# Mutating an antibody Fv against an arabinose-binding domain

The target was an alpha-L-arabinofuranosidase B arabinose-binding domain-containing protein from the Terrabacteria group. Its site combined strands and loops, with aromatic side chains, small alanines and acidic residues all available to a binder.

Target sequence: MLGRWGSTLPVNRIQSYNVQDRYVRHANFDVRIDPNVSPAQDAQFRVRPGLAGASGTVSFESVNFPGYYLRHYGFDFQLAANDGSGTFAGDATFRQVAGLASASWASFQSYNYPDRYIRHYNYVLRLDPITDAQGRADATFRLTS

Starting antibody Fv: VH: QVQLVQSGAEVKKPGSSVKVSCKASGGSSNAPIISWVRQAPGQGLEWMGWIIRPNGRTNYAQKFQGRVIITADESSNTAYMELNSLKSEDTAVYYCAKVLIFGRRRGTGGLDYYFEIWGQGTMVTVSS VL: DIVLTQTPLSLPVSLGDQASISCRSSQSLEDYYDYSYLHWYLQKPGQSPKLLIYKTSNRASGVPDRFSGSGSGTDFTLKISRVEAEDLGVYFCSQTDESSPVTFGAGTKLELK

In silico complex, binder last:
């Protein structure tokens, strides 16, 4: 569901498909999936138009750390401040596609590494190629309130 | 656009405490991490500690552990630094600064950051 | 802890001169063969420090292009191609390597001859 962007952007959590009591959250500027996130705002993101500027893409800005985004680095994830560079913009931009394990859910393909997707692994977020059913499930999420 | 405005100068006696305020304006949620740095007259800069306002977590330089307390009041968008058991060597200008974290290496280890915006400074004089 | 050594501690100049300030780290600031990060602040007389250069070579907002930063490992340099009166003050380098607490260099005072 793309195209609802503007100054009043939706605030969402990012729910794991295969571990449904867990949500994407930042912790000490690392990124993981956890249940019962406290404070709740650690799991809340503004879904913005992708920083790289490509149509049909999104970036995830933290609600409690304004100007900080989910971005990949070394194929891990971190919460980091947008420094205005093209490299950061590319690292923080994802294409929302139909979920690899369930079409009614979503997966998030990297803008600058399009063979890779956001996925959880051992409860931390990674950017990986997806080659099997486990990976497809790990890379499937839902944006929810 | 974030500005950090600090409380006014203070004169203190040895053994007393001081509490310096730092109010963020121009977007209250745009300075989620506030650091404190001091500068004795004619001296360099010395990091004291910081607060991560959204969760209240603090980290203090070893030199100040046990004497410094950094807090925040979210209703007034103000951070505070309290330094206890003052000595004449604590005479300094105390700055607050907005921390900008630009990375965390390989998902492990420490944080990479710099001080993007500084308050105007608060002179604290400790004399007997 | 990591010690940052700035040279010179005092740099007398005439307006229009090129100026060069060195910051040397007691340990390499390289992170797993990727990047070395060092930051520069300028404190003008009677003012608080202001960010000048971040991440070794990036100018902060509003900083003129006559300022440039470079370096890696243990050796870092700040250059001013043509010194103007507004550039006078004390320059501090700073690092936040994960293995050491935040540290600053002692400062380099850029002043008129």
């Amino acid at each position: 569901m793309l195209g609802r962007w503007g100054s009043t952007l939706p605030v969402n959590r990012i729910q794991s498909y295969n571990v449904q009591d867990r949500y994407v959250r930042h912790a000490n500027f690392d990124v993981r999936i956890d249940p019962n996130v406290s404070p709740a705002q650690d799991a809340q993101f503004r879904v913005r138009p992708g920083l790289a500027g490509a149509s049909g893409t999104v970036s995830f800005e933290s609600v409690n750390f304004p100007g900080y985004y989910l971005r990949h680095y070394g194929f891990d994830f971190q919460l980091a401040a947008n420094d205005g560079s093209g490299t950061f913009a590319g690292d923080a931009t994802f294409r929302q596609v139909a979920g690899l394990a369930s079409a009614s859910w979503a997966s998030f393909q990297s803008y600058n590494y399009p063979d890779r997707y956001i996925r959880h692994y051992n409860y931390v977020l990674r950017l990986d190629p997806i080659t099997d059913a486990q990976g497809r499930a790990d890379a499937t999420f839902r944006l929810t309130s | 656009q974030v500005q950090l405005v600090q409380s006014g100068a203070e004169v203190k006696k040895p053994g007393s405490s001081v509490k310096v305020s730092c109010k963020a304006s121009g977007g209250s949620s745009n300075a989620p991490i506030i650091s404190w740095v001091r500068q004795a007259p004619g001296q360099g800069l010395e990091w004291m500690g910081w607060i991560i306002r959204p969760n209240g977590r603090t980290n203090y330089a070893q030199k100040f552990q046990g004497r410094v307390i950094i807090t925040a009041d979210e209703s007034s968008n103000t951070a505070y630094m309290e330094l206890n058991s003052l000595k004449s060597e604590d005479t300094a200008v105390y700055y607050c600064a907005k921390v900008l974290i630009f990375g965390r290496r390989r998902g492990t280890g420490g944080l990479d950051y710099y001080f993007e915006i500084w308050g105007q400074g608060t002179m604290v004089t400790v004399s007997s | 802890d990591i010690v940052l050594t700035q040279t010179p501690l005092s740099l007398p100049v005439s307006l229009g001169d090129q100026a060069s300030i060195s910051c040397r780290s007691s340990q390499s600031l390289e992170d797993y063969y990727d990047y070395s990060y060092l930051h520069w602040y300028l404190q003008k007389p009677g003012q608080s420090p202001k960010l000048l250069i971040y991440k070794t070579s990036n100018r902060a907002s509003g900083v003129p292009d006559r300022f440039s930063g470079s370096g890696s490992g243990t050796d870092f340099t700040l250059k001013i191609s043509r010194v103007e009166a507004e550039d006078l003050g004390v320059y501090f380098c700073s690092q936040t390597d994960e293995s050491s607490p935040v540290t600053f260099g002692a400062g380099t005072k850029l002043e008129l001859k």

Residues are numbered sequentially along each chain, not by an antibody convention. All structures and binding effects described here were computed rather than measured.

Initially, heavy-chain Pro32, Ile33, Ile52 and Pro54 gathered around target Phe65. In CDR-H3, heavy-chain Ile101 lay against target Phe29 and Tyr68 and used its backbone to hydrogen-bond with Tyr68 and Ala81, while heavy-chain Arg104 reached target Asn28, Asp30 and Gln78. Light-chain Lys55 formed a salt bridge with target Asp83. Each step was made from, and compared with, the best design so far, called the parent.

## Step 1: Heavy-chain Pro54→Val

The CDR-H2 mutation Pro54→Val gave a variant predicted to bind more weakly. Proline had rested against target Asn64 and Phe65, whereas valine kept only Phe65. A new hydrogen bond from heavy-chain Arg106 to the backbone of target Gly74 apparently did not make up for losing the ring's fit.

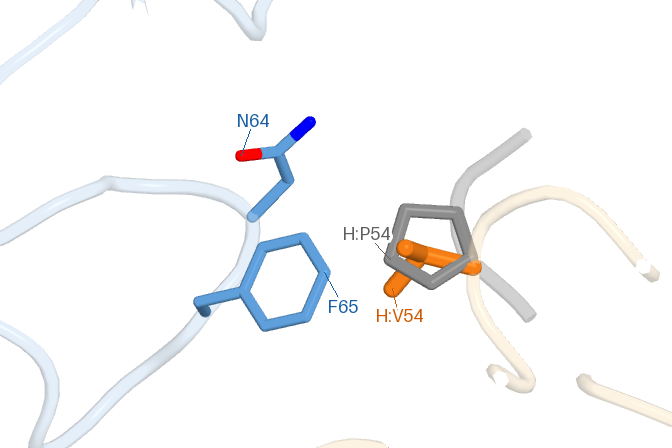
Heavy-chain Pro54→Val beside target Asn64 and Phe65, with the old side chain gray, the new one orange and target residues blue. The close-ups each come from a single predicted structure, whose polar contacts are dashed; the description keeps to bonds found in a majority of the models.

## Step 2: Heavy-chain Leu100→Tyr/Arg106→Tyr

With Leu100→Tyr/Arg106→Tyr in CDR-H3, the Fv was predicted to bind far more weakly. The leucine had lain against target Ala81, and the arginine had grazed target Asp76. The variant could not be placed reliably, so crowding by the new rings was only a possibility, and neither mutation could be singled out.

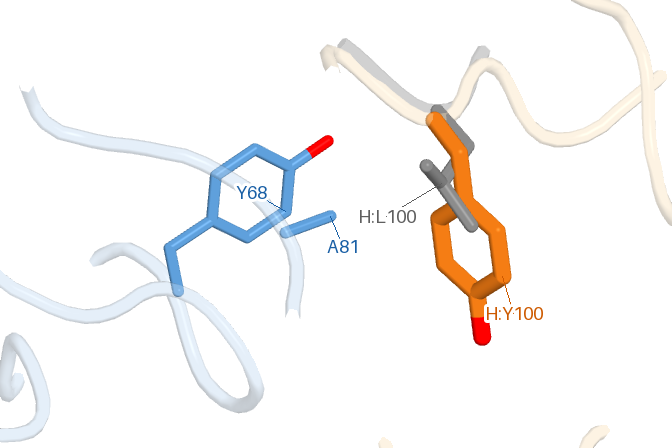
Heavy-chain Leu100→Tyr with target Tyr68 and Ala81.

## Step 3: Heavy-chain Pro54→His

Pro54→His left predicted binding about the same, and the parent was retained. Histidine preserved proline's contacts with target Asn64 and Phe65 and added a hydrogen bond to the Asn64 backbone. Its ring seemed an adequate substitute, although the extra bond brought no evident gain.

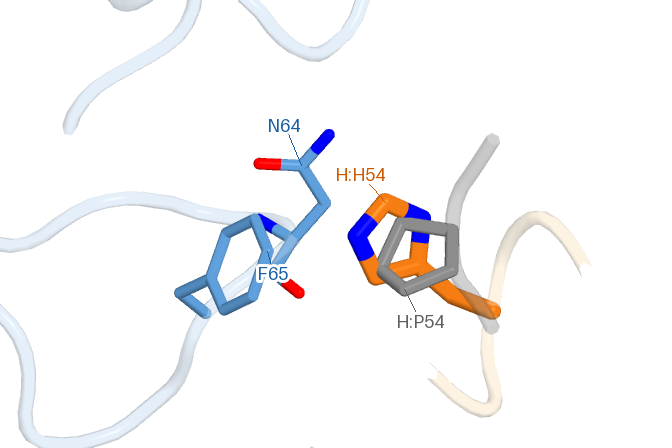
Heavy-chain Pro54→His with target Asn64 and Phe65.

## Step 4: Heavy-chain Gly103→Gln

The Gly103→Gln variant was predicted to bind much more weakly. This CDR-H3 glycine had only brushed target Gln78 and Ala80, and no dependable arrangement emerged for glutamine. Glycine fits tight spaces and adopts backbone angles that other residues resist, and either property may have mattered.

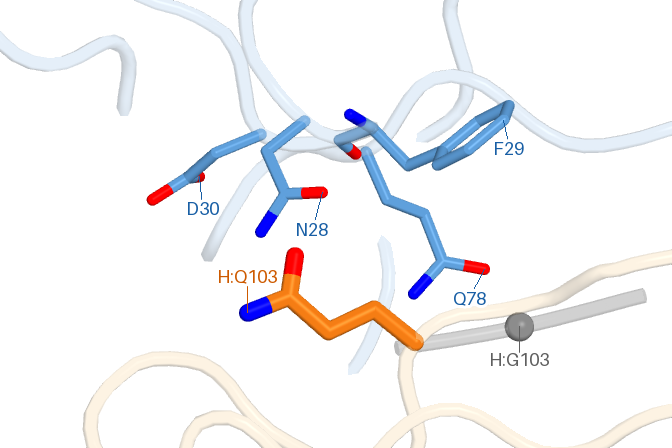
Heavy-chain Gly103→Gln near target Asn28, Phe29, Asp30 and Gln78.

## Step 5: Heavy-chain Pro54→Asn

Carrying Pro54→Asn, the antibody was predicted to bind more weakly. Its placement was too uncertain to show what became of proline's contacts with target Asn64 and Phe65. Taken with valine and histidine, the result suggested that a ring suited this surface better than an open side chain.

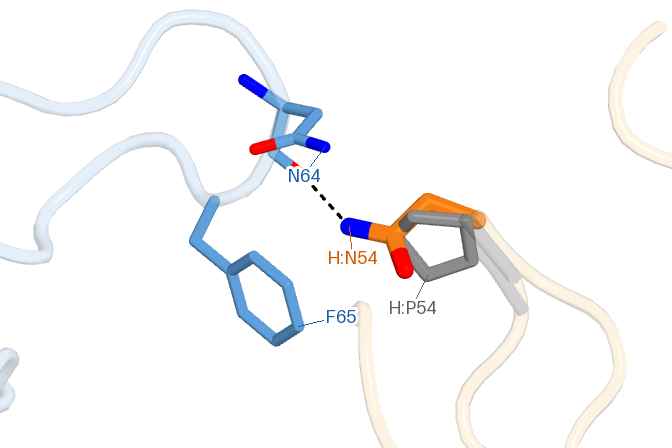
Heavy-chain Pro54→Asn beside target Asn64 and Phe65.

## Step 6: Heavy-chain Ser29→Met/Leu100→Phe

Ser29→Met/Leu100→Phe weakened predicted binding. In CDR-H1, methionine kept serine's contact with target Pro66 and added Asn64, while in CDR-H3 phenylalanine extended from target Ala81 to Asn82 and Asp83. Light-chain Tyr35 gained a hydrogen bond to target Tyr73, but the salt bridge between light-chain Lys55 and target Asp83 disappeared. That loss may have outweighed the wider contact, although the two mutations were not tested apart.

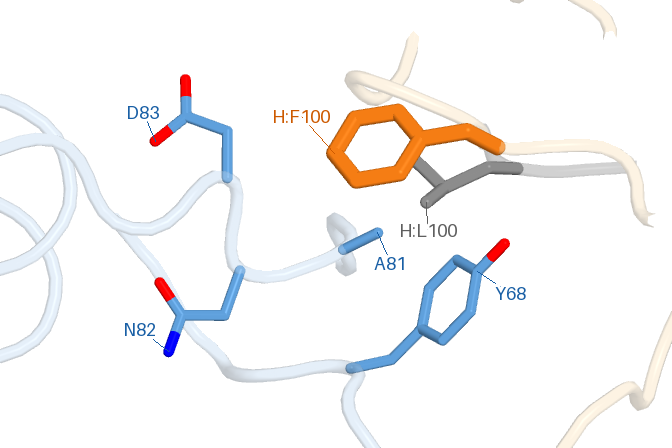
Heavy-chain Leu100→Phe with target Tyr68, Ala81, Asn82 and Asp83.

## Step 7: Heavy-chain Pro32→Tyr/Phe102→Arg

The Fv bearing Pro32→Tyr/Phe102→Arg was predicted to bind far more weakly. The CDR-H1 proline had nestled against target Phe65 and Tyr68, and the CDR-H3 phenylalanine had skimmed target Arg71, Gln78 and Ala80. Extra bulk by the aromatic patch or a positive charge near Arg71 could have been responsible, but there was no trustworthy model of the complex to decide.

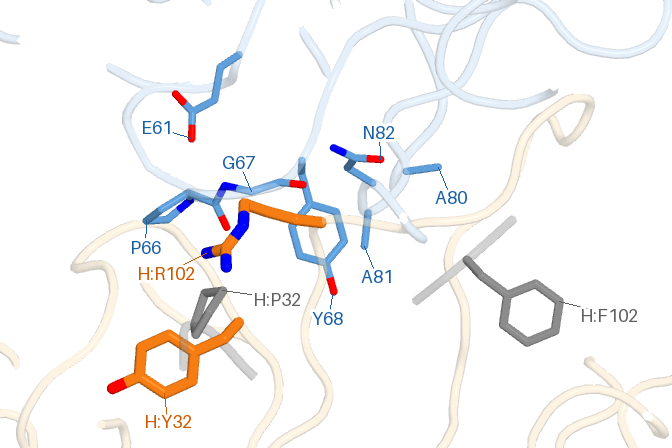
Heavy-chain Pro32→Tyr/Phe102→Arg laid onto the parent's pose, near target residues including Pro66, Tyr68, Ala80 and Ala81.

## Step 8: Heavy-chain Pro32→Glu/light-chain Tyr54→Gln

Heavy-chain Pro32→Glu/light-chain Tyr54→Gln produced a design predicted to bind more weakly. Glutamate stayed against target Phe65 but exchanged Tyr68 for Pro66. The framework glutamine, like the tyrosine before it, made only glancing contact with target Asp83. Placing a carboxylate against nonpolar rings was a plausible cost, though the light-chain mutation may also have contributed.

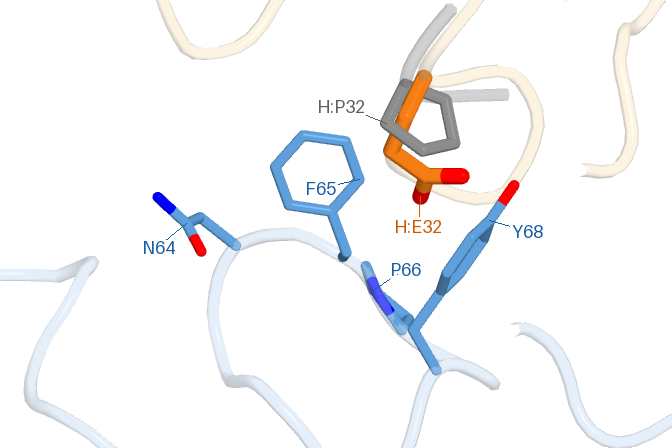
Heavy-chain Pro32→Glu with target Asn64, Phe65, Pro66 and Tyr68.

## Step 9: Heavy-chain Ile33→Phe

Predicted binding fell sharply with Ile33→Phe. The CDR-H1 isoleucine had touched both target Phe29 and Phe65, whereas the variant had no well-defined bound position. Because phenylalanine is also hydrophobic, size or shape was the likelier problem.

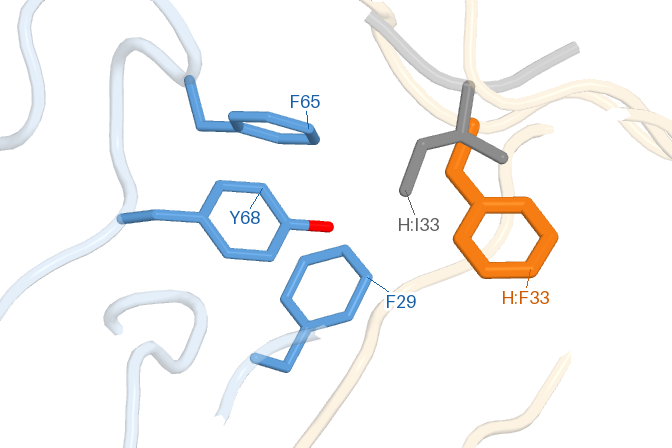
Heavy-chain Ile33→Phe among target Phe29, Phe65 and Tyr68.

## Step 10: Heavy-chain Phe102→Trp/Gly103→Tyr

After Phe102→Trp/Gly103→Tyr, the antibody was predicted to bind much more weakly. Both original residues had lightly touched target Gln78 and Ala80, and their replacements could not be located with confidence. Adjacent large rings may have overfilled this part of CDR-H3, although step 4 suggested that losing the glycine could have sufficed.

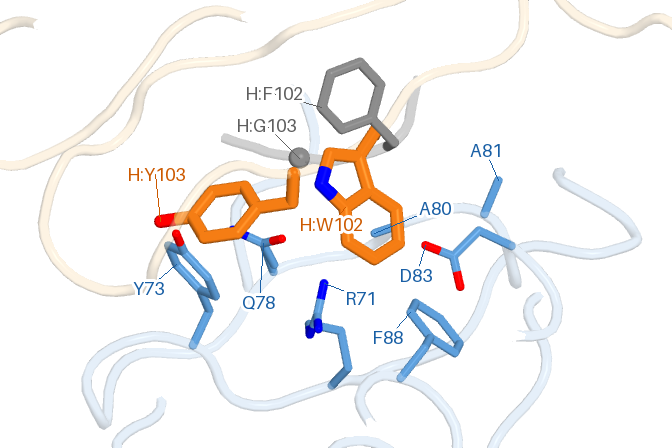
Heavy-chain Phe102→Trp/Gly103→Tyr superimposed on the parent's pose, near target residues including Arg71, Tyr73, Gln78 and Ala80.

## Step 11: Heavy-chain Ser29→Phe/Arg104→Pro

The Ser29→Phe/Arg104→Pro design was predicted to bind far more weakly. Serine had contacted target Pro66. Arginine had lain against target Asp30, hydrogen-bonded to the Asn28 backbone and bonded through its own backbone to Gln78. Proline lacks both arginine's reach and a backbone NH, which offered one explanation, but the variant's geometry was unresolved and the phenylalanine's share unknown.

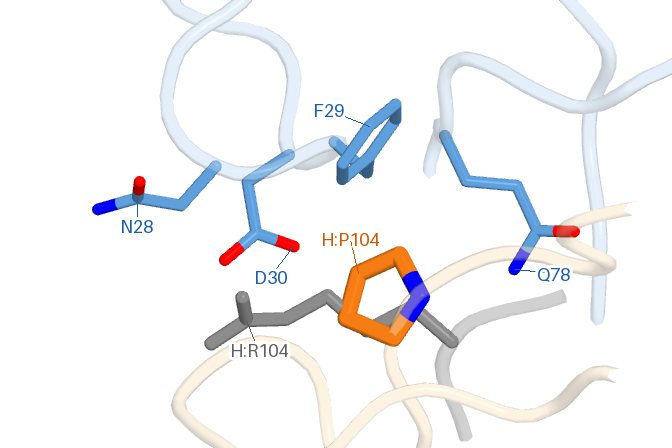
Heavy-chain Arg104→Pro with target Asn28, Phe29, Asp30 and Gln78.

## Step 12: Heavy-chain Phe102→Leu

With Phe102→Leu, the Fv was predicted to bind more tightly, and it became the parent. Leucine kept the marginal contacts with target Arg71, Gln78 and Ala80 and also brushed Asp83. Elsewhere, heavy-chain Arg106 settled against target Gly74, while heavy-chain Arg104 lost its close packing with target Asp30. Leucine's own contacts hardly explained the gain, so the smaller side chain may instead have let the loop seat itself better.

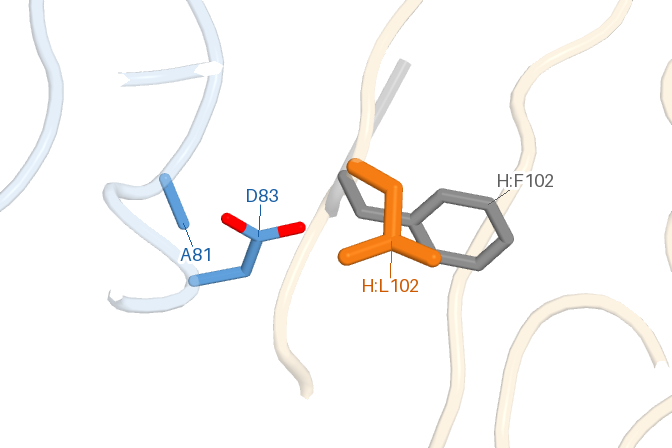
Heavy-chain Phe102→Leu near target Ala81 and Asp83.

## Step 13: Heavy-chain Ile33→Arg

Adding Ile33→Arg to the new parent greatly weakened predicted binding. Isoleucine had rested on target Phe65, and no credible placement was found with arginine. A long, charged side chain probably suited this aromatic surface poorly. Together with step 9, this pointed to a need for a compact hydrophobic residue.

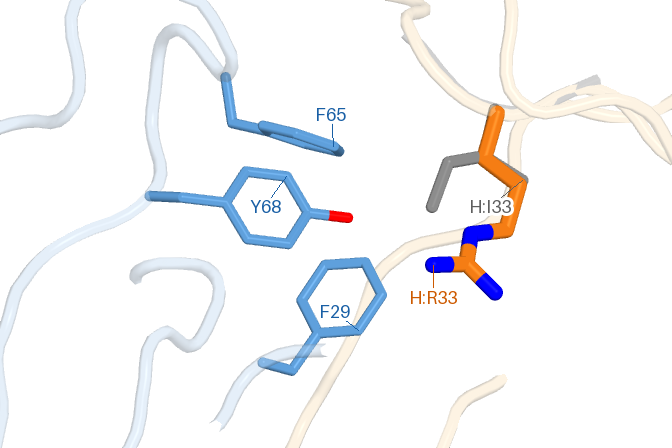
Heavy-chain Ile33→Arg laid onto the parent's pose, with target Phe29, Phe65 and Tyr68.

## Step 14: Light-chain Asp31→Leu/Tyr33→Ser

The CDR-L1 variant Asp31→Leu/Tyr33→Ser was predicted to bind about as tightly as the parent and was not carried forward. Aspartate had grazed target Tyr73, while tyrosine had lain against Tyr73 and Gly74 and hydrogen-bonded to the Gly74 backbone. Neither replacement held a persistent contact, which suggested that these interactions had contributed little on balance.

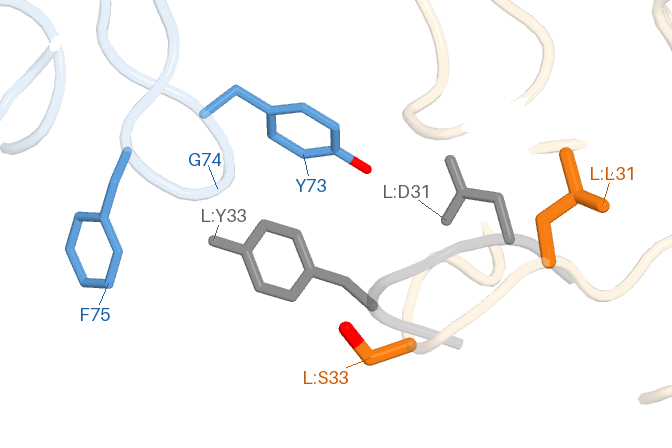
Light-chain Asp31→Leu/Tyr33→Ser with target Tyr73, Gly74 and Phe75.

## Step 15: Heavy-chain Pro32→Glu/Arg106→Ser

Pro32→Glu/Arg106→Ser yielded an Fv predicted to bind more weakly. Glutamate retained target Phe65 and added Pro66. Serine touched target Tyr73 but gave up arginine's packing and hydrogen bond at Gly74 and its salt bridge with Asp76.

The losses spread further. Heavy-chain Ser29 left target Pro66, the heavy-chain Val99 backbone lost a hydrogen bond to target Tyr68, and heavy-chain Arg104 lost the salt bridge it made with target Asp30 in this parent. Either mutation might have shifted the loops.

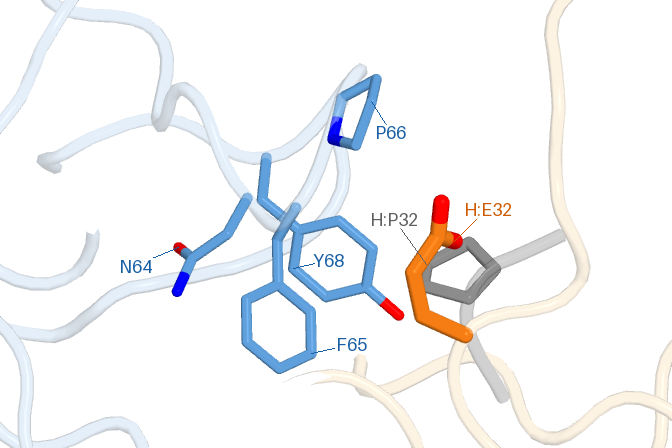
Heavy-chain Pro32→Glu beside target Asn64, Phe65, Pro66 and Tyr68.

## Step 16: Heavy-chain Arg104→Lys/light-chain Tyr35→Asn

The design with heavy-chain Arg104→Lys/light-chain Tyr35→Asn was predicted to bind more tightly, and both mutations were kept. Lysine preserved the hydrogen bonds to target Asn28 and Gln78 and the salt bridge with Asp30, and it also lay closely against that aspartate. Light-chain position 35, in CDR-L1, had no lasting target contact before or after, and light-chain Tyr54 lost its packing against target Asp83. A snugger fit at Asp30 may have helped, but an indirect effect of the asparagine could not be excluded.

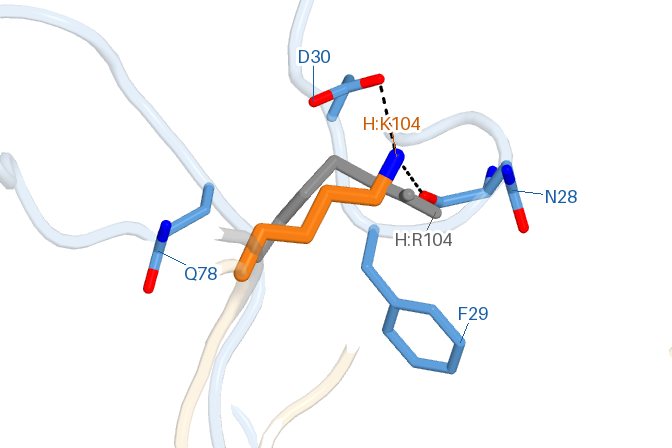
Heavy-chain Arg104→Lys with target Asn28, Phe29, Asp30 and Gln78.

## The resulting design

The best design combined heavy-chain Phe102→Leu/Arg104→Lys with light-chain Tyr35→Asn. It was predicted to bind far more tightly than the starting Fv, and its interface was modelled with moderate confidence.

Final sequence: VH: QVQLVQSGAEVKKPGSSVKVSCKASGGSSNAPIISWVRQAPGQGLEWMGWIIRPNGRTNYAQKFQGRVIITADESSNTAYMELNSLKSEDTAVYYCAKVLILGKRRGTGGLDYYFEIWGQGTMVTVSS VL: DIVLTQTPLSLPVSLGDQASISCRSSQSLEDYYDNSYLHWYLQKPGQSPKLLIYKTSNRASGVPDRFSGSGSGTDFTLKISRVEAEDLGVYFCSQTDESSPVTFGAGTKLELK

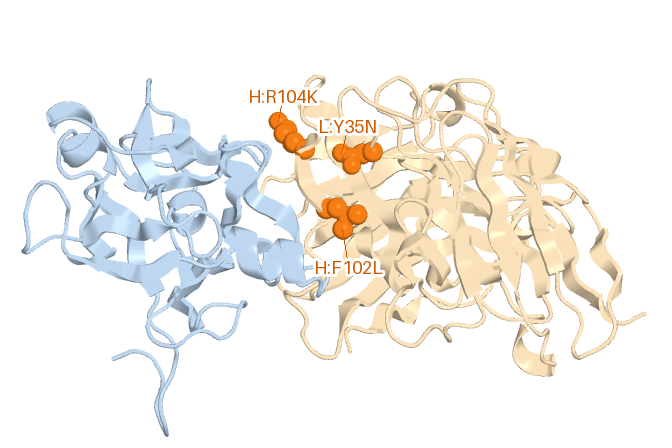
The whole final complex, with the target pale blue, the binder pale orange and side chains that differ from the start as orange spheres.

## What this target wants from a binder

The predictions favored compact, nonpolar side chains against the target's aromatic patch. Heavy-chain Pro32, Ile33, Ile52 and Pro54 covered target Phe65, while heavy-chain Ile33, Ile101 and Leu111 met target Phe29. Histidine was the only tolerated replacement tried at heavy-chain position 54. Heavy-chain Ile101 also made backbone hydrogen bonds to target Tyr68 and Ala81, although no mutation tested its importance.

Along heavy-chain CDR-H3, the favored pattern was leucine at 100 and 102, glycine at 103, a positive side chain at 104 facing target Asp30, and arginine at 106 beside target Tyr73 and Gly74. The evidence for positions 100, 104 and 106 came only from paired mutations.

The predictions argued most directly against phenylalanine or arginine at heavy-chain position 33, glutamine at 103, and valine or asparagine at 54. Designs with aromatic residues at heavy-chain 100, tyrosine or glutamate at 32, or proline at 104 also fared poorly, each alongside another mutation. Added contacts alone were an unreliable guide to predicted affinity, which appeared to depend more on how well each side chain fitted its space.